# Minibinder variants against a bacterial mRNA interferase

The target is a bacterial mRNA interferase.

Target sequence: MTTPPKSGDVYLADFEPTRGSEQGRKRPVVVFQNINLAGFTSTRLCVPLTSNLNRRGLPGTCSIRKGEAGLPQESVALAFQMRAMDISRFEKRYGRLSQESLEQVANAILNALGISFD

Starting binder sequence: NIRGLSEAEKKRVREKLYRRMRVAAREMEEVRKSDYYSEKAKRDILEELFTYYAIADSVAAVV

Here is the predicted structure of the unmutated complex.
């Protein structure tokens, strides 16, 4: 990788790299990390995506349209599953979310943290 | 929805996030100084607290 992963980037991530090339275990993730904390670490905070649209509308989720960031399907960001992942797990870079979608992911994270806007 | 917030409302959300960060940082320091935990438990607790801190910081950068 010639460019470090940064907030809004969407990658295919390998959740089980030691189990071989099981395609069902690779999922898109949105990198969601302040660049100031990213400088000297091999990990990034990530929000997993699912194409299981039954997850739409649940607290701590937001939808990302088909084609955005190069995603092949409409996807749901699962903020309640946000986790740190080592960059070595990142494979294909799909692209980057729009600012609007990045803000919707942030809103889903605020919801998962229990932070109200009042 | 973040996009609908006034600048004053955004500042209040950021301040809540900063407060969460300050609390997490204080808790990490208390864990580092403690005699109560094993070294393995300290590493686990500190990792969890730092992850929470980093999540709050990362959201604050977007709001």
């Amino acid at each position: 990788m010639t460019t470090p992963p940064k907030s809004g980037d969407v990658y295919l991530a390998d959740f089980e790299p030691t189990r071989g090339s099981e395609q069902g275990r690779k999922r898109p993730v949105v990198v969601f990390q302040n660049i100031n904390l990213a400088g000297f670490t091999s990990t990034r905070l990530c929000v997993p995506l699912t194409s299981n649209l039954n997850r739409r509308g649940l607290p701590g989720t937001c939808s990302i349209r088909k084609g955005e960031a190069g995603l092949p399907q409409e996807s749901v960001a699962l903020a309640f599953q946000m986790r740190a992942m080592d960059i070595s797990r990142f494979e294909k870079r799909y692209g980057r979310l729009s600012q609007e979608s990045l803000e919707q992911v942030a809103n889903a994270i605020l919801n998962a943290l229990g932070i109200s806007f009042d | 929805n973040i996009r609908g917030l006034s600048e004053a409302e955004k500042k209040r959300v950021r301040e809540k996030l900063y407060r969460r960060m300050r609390v997490a940082a204080r808790e990490m320091e208390e864990v580092r100084k403690s005699d109560y935990y094993s070294e393995k438990a300290k590493r686990d607790i500190l990792e969890e607290l730092f992850t929470y801190y980093a999540i709050a910081d990362s959201v604050a950068a977007v709001v």

All structures and binding outcomes here come from computational prediction, not measurement.

## The binder's N-terminus and the target's N34 loop

Predicted binding after I2M + E48A is weaker than for the starting design. The binder's I2 rests against target A106, N107 and L110, whereas M2 reaches only E103 and A106. Binder N1 also loses its hydrogen bond to target Q104. Position 48 makes no lasting contact either way, so I suspect the loosened N-terminus.

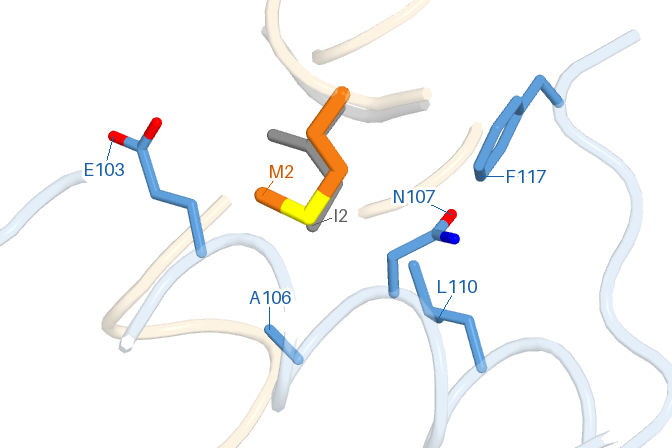
I2M near target E103, A106, N107 and L110, with the old side chain gray, the new one orange and target residues blue. Throughout, dashed lines are the polar contacts of just the one model drawn; only those that persist from model to model count as bonds in the text.

Modeling suggests that with N1S + Y52R + D57A + A61E the binder roughly retains its affinity. Binder S1 gives up the bond to target Q104, and R52 leaves target L113. However, A57 still bonds to target N34 through its own backbone, E61 bonds to the backbone of target I35, and binder K16 gains a salt bridge to target D118. These changes may cancel out, and the starting design remains the current lead.

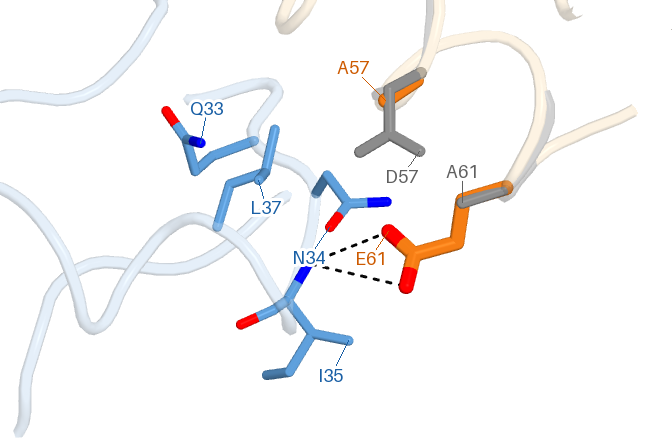
D57A and A61E beside target Q33, N34, I35 and L37.

Against the current lead, I2F + A61S loses on predicted affinity. Binder F2 keeps the isoleucine's partners and adds target E103 and F117, while S61 stays against target N34. The bond from binder N1 to target Q104 disappears again, which may matter more than the extra surface covered.

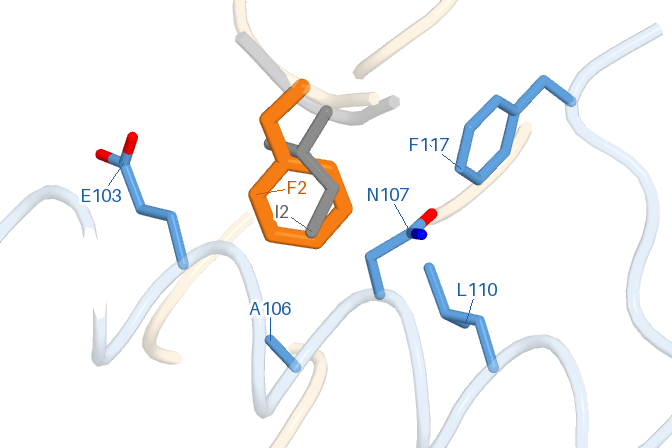
I2F among target E103, A106, N107, L110 and F117.

## The central hydrophobic patch

Computed binding strength for V13W + I55W seems far lower than for the current lead, and the model cannot place the binder reliably. Binder V13 normally sits against target L110 and F117, and I55 against L45 and M82. Tryptophan is probably too bulky for at least one site.

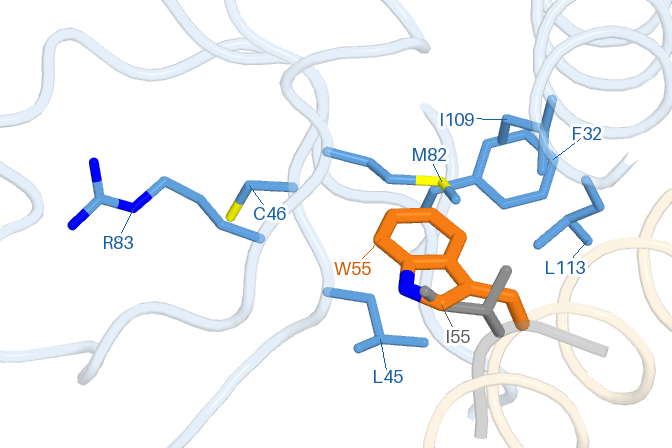
I55W with target F32, L45, M82, I109 and L113.

As I read the prediction, N1I + I2V + I55T + V62E is a large loss for binding. No dependable complex emerges. Binder T55 brings a hydroxyl to the nonpolar site at target L45 and M82, and E62 puts a negative charge where valine meets target F32, E103 and A106. Either could be costly, as could the altered N-terminus.

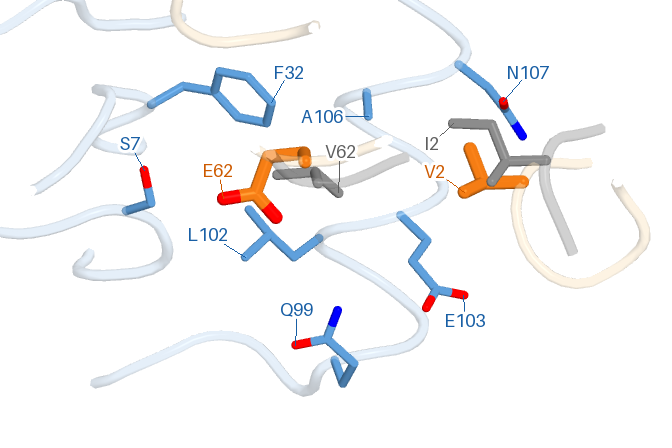
I2V and V62E near target F32, E103, A106 and N107.

Predicted binding after Y36F + A56H is stronger. Binder A56 has no stable partner, but H56 lies against target L113, which binder Y52 now releases. Binder V62 gains target L102, while K16 slips off target I115. Position 36 stays clear of the interface, so the histidine ring is the likelier contributor, though it is not tested alone. This variant becomes the current lead.

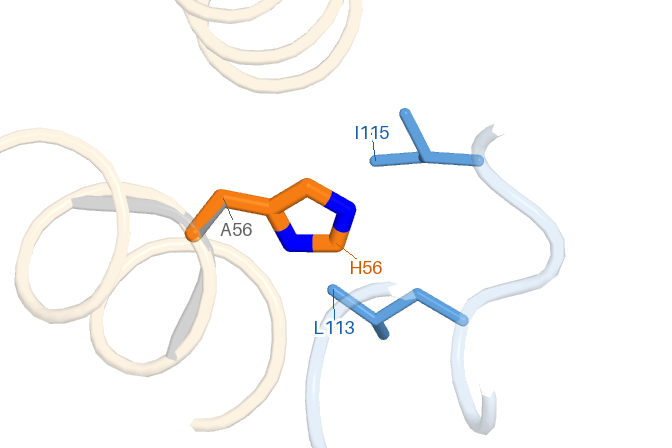
A56H beside target L113 and I115.

Modeling suggests that S58V + V59A costs the binder much of its affinity, leaving its placement uncertain. Binder S58 lies against target F32 and Q33 and bonds to the N34 backbone, while V59 meets F32, I109 and L110. Valine has no hydroxyl to offer that backbone, and alanine probably leaves a hydrophobic gap.

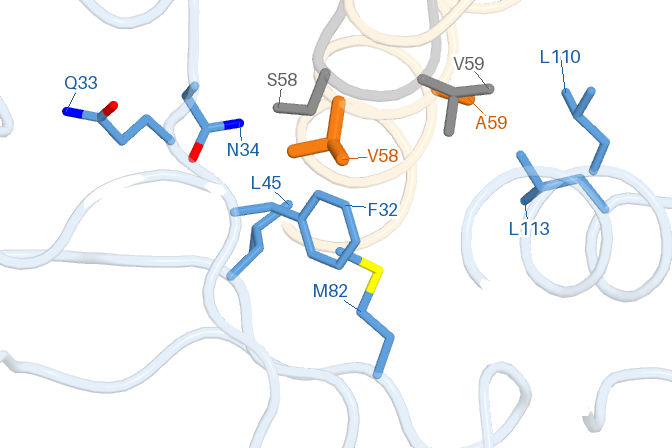
S58V and V59A with target F32, Q33, N34 and L110.

## The target's last helix and C-terminal tail

Against the current lead, I2M + E15R + E27M + V63L wins on predicted affinity. Binder M2 leaves the isoleucine's site for target Q104, L63 only grazes the target, and neither R15 nor M27 engages it. Elsewhere, binder K10 forms a salt bridge with target E103, R12 reaches target D118, and K16 regains target I115. Shedding two glutamates may suit these acidic partners. I2M also appears in a weaker variant, so its value is unclear. All four mutations carry forward.

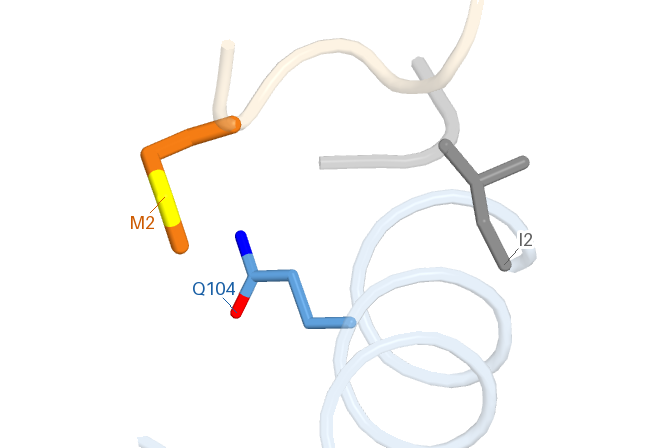
I2M beside target Q104, with the old binder superposed on the new pose.

Computed binding strength for E9M + F50W + V59I + V62I seems far lower than for the current lead. Binder positions 9, 50 and 59 keep their partners, but I62 trades target L102 and E103 for A106, and binder I55 loses target L113. The larger isoleucines may keep the binder's second helix from seating closely.

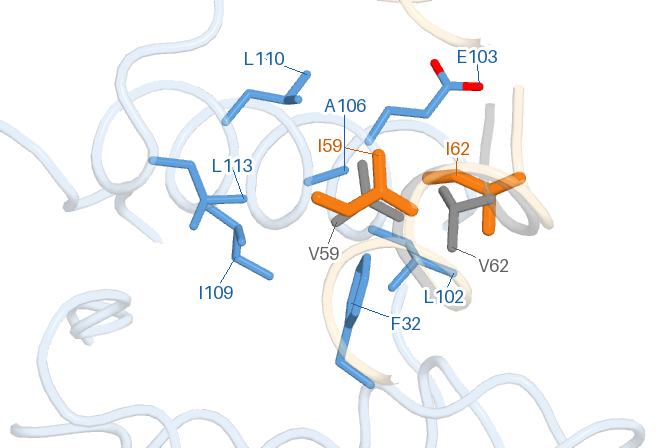
V59I and V62I with target F32, L102, A106, I109 and L110.

To my eye, E9Q + H56N is a large predicted loss for binding. Binder Q9 only brushes target F117, and N56 largely lets go of L113. Binder K16 and R20 also lose their bonds to the backbones of target D118 and L113, respectively. The histidine ring may help hold this corner together.

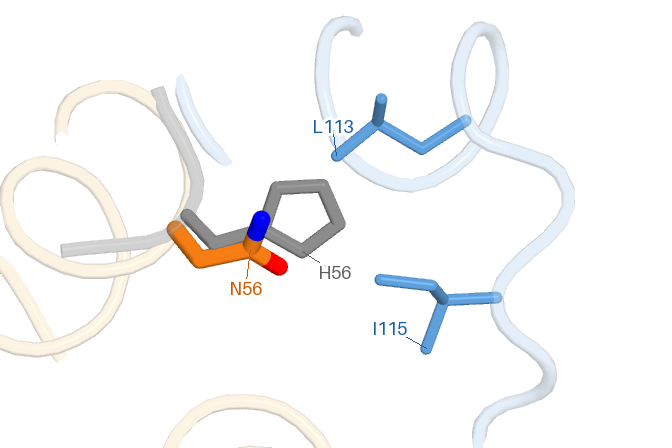
H56N beside target L113 and I115.

Predicted binding after R12K + K16Y + I55R + D57E is far weaker, with no trustworthy arrangement of the chains. Binder R12 and K16 normally hydrogen-bond to the target's tail, and D57 to target N34. All three change at once, while R55 brings a charge to target L45, M82 and L113, which looks especially unfavorable.

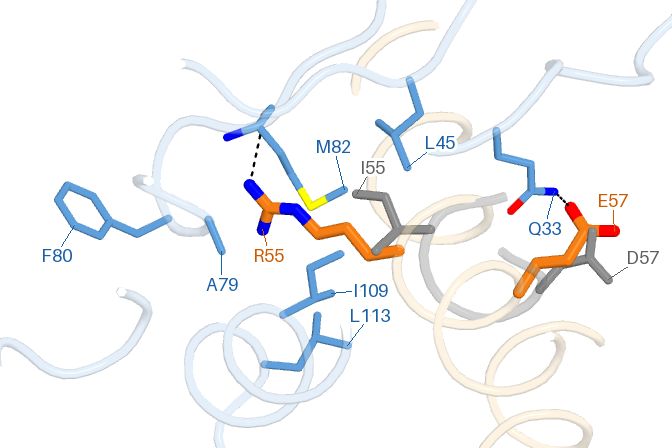
I55R and D57E with target Q33, L45, M82 and L113.

Modeling suggests that with K16Q + T51S the binder loses a great deal of affinity. Binder K16 lies along target I115 and bonds to S116 and the D118 backbone, whereas Q16 keeps only the bond to the S116 backbone. Binder R12 also leaves target D118. Position 51 just skims target L45 either way, so lysine's reach and charge are probably what is missed.

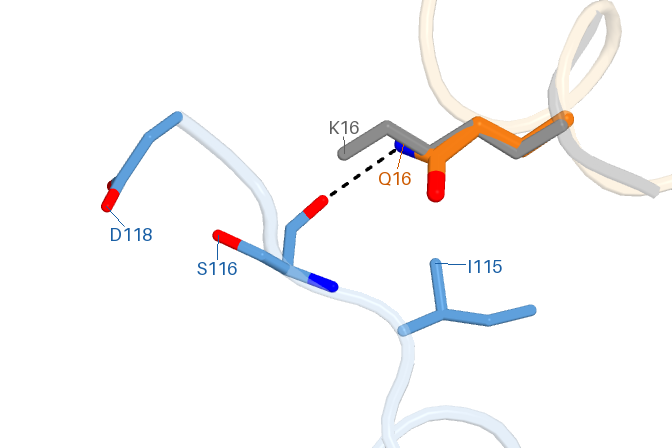
K16Q with target I115, S116 and D118.

Against the current lead, M2Q + L5Y + R20Q + I55T loses heavily on predicted affinity. The model finds no convincing binding mode. The mutations disturb binder L5 on target F117, R20 at target L113 and I115, and M2 at target Q104. Threonine at binder position 55 again accompanies a collapse, although never by itself.

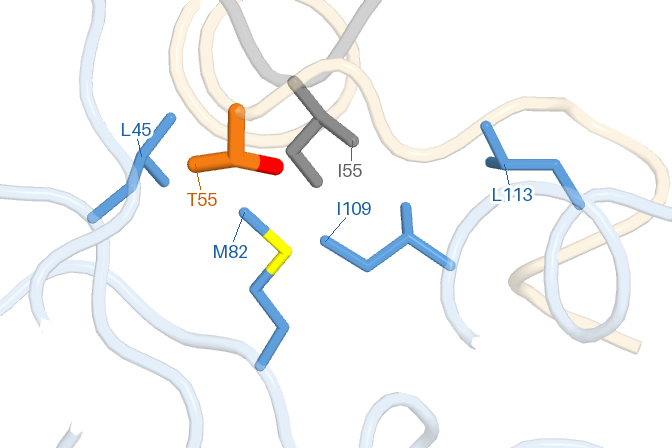
I55T among target L45, M82, I109 and L113, with the variant superposed on the earlier design's pose.

Computed binding strength for R20E + V62I seems far lower than for the current lead. Binder R20 covers target I115 and bonds to the L113 backbone at the end of the helix, where exposed carbonyls suit a positive donor. E20 does neither. Binder I62 keeps valine's partners, making the charge reversal my main suspect, though V62I has now appeared in two much weaker variants.

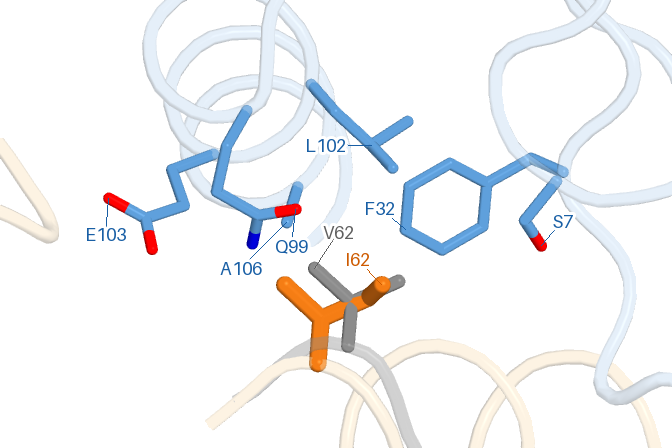
V62I near target F32, L102, E103 and A106.

I read K16E + L63T as a large loss for predicted binding. Binder E16 loses all the lysine's hydrogen bonds and hardly reaches target I115, plausibly because nearby D118 repels it. Binder T63 drifts clear of the target, and the links from binder K10 to target E103 and binder R12 to target D118 also go.

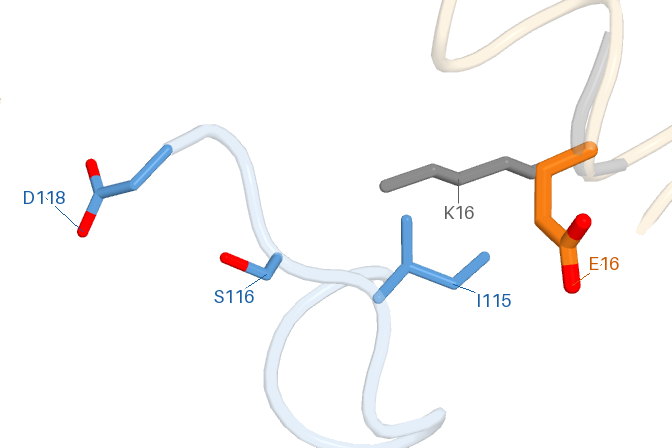
K16E with target I115, S116 and D118.

## The rim at target Q33 and the binder's termini

Predicted binding after G4K + A41E + A54E is stronger. Binder A54 only skirts target L37 and L45, whereas E54 is long and polar enough to hydrogen-bond to Q33. Binder K4 and E41 have no lasting partners, yet N1 gains a bond to the backbone of target S63 and M2 settles against target N107. Binder F50 and D57 release target L37. The gain could come from E54, the resettled N-terminus or both, and this variant becomes the current lead.

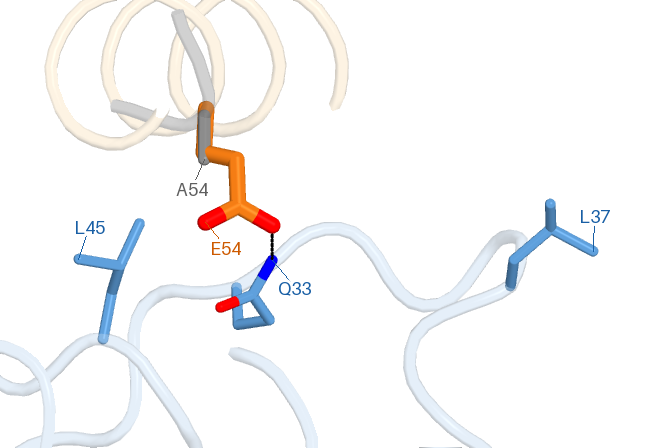
A54E beside target Q33, L37 and L45.

Modeling suggests that M2I + M27E + Y52E + L63V sharply lowers affinity. Binder I2 returns to target A106, N107 and L110, giving up M2's contact with F117 and its bond to Q104. Binder N1 leaves target S63 and Q104, and the salt bridge from binder K10 to target E103 breaks. Binder V63 stays marginal. E27 and E52 do not engage the target, so the contacts cannot say what their charges do.

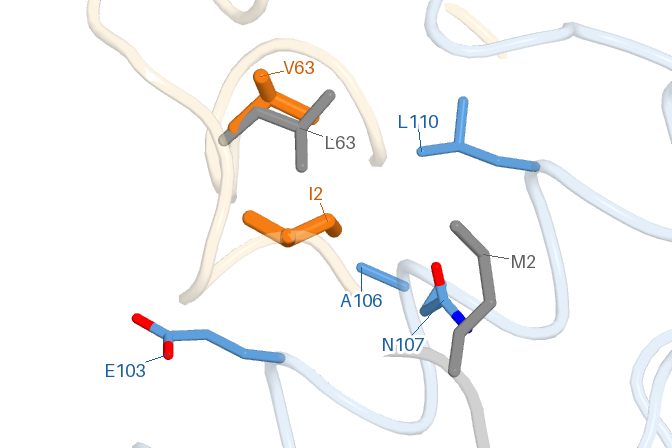
M2I and L63V near target E103, A106, N107 and L110, with the old binder superposed on the new pose.

## The whole interface

The best design carries I2M + G4K + E15R + E27M + Y36F + A41E + A54E + A56H + V63L. It is predicted to bind far better than the starting design, with a confidently modeled interface.

Final binder sequence: NMRKLSEAEKKRVRRKLYRRMRVAARMMEEVRKSDFYSEKEKRDILEELFTYYEIHDSVAAVL

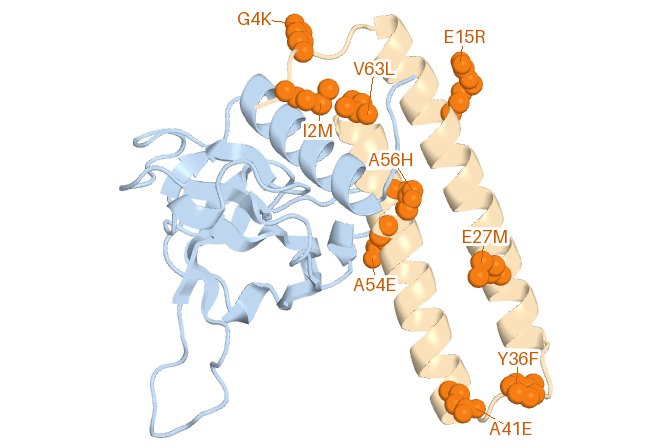
The final complex, with the target pale blue, the binder pale orange and side chains that differ from the start as orange spheres.

Because the mutations come in groups, each preference is an inference. The predictions favor a snug hydrophobic center: binder I55 on target L45, M82 and L113, V59 and V62 around target F32, and L5, V13 and L17 over target L110 and F117. A ring such as H56 appears to suit target L113.

Around that center, they favor long, positive side chains: binder K16 and R12 at the target's S116–D118 tail, R20 at the L113 backbone, and K10 opposite E103. Target Q33 and N34 suit hydrogen-bonding partners such as binder E54 and S58, while binder positions 57 and 61 seem more forgiving. Binder N1 and M2 do best when settled near target Q104.

The predictions argue against bulky, polar or charged replacements at binder position 55, resizing V59 or V62, and neutral or acidic replacements for K16 and R20.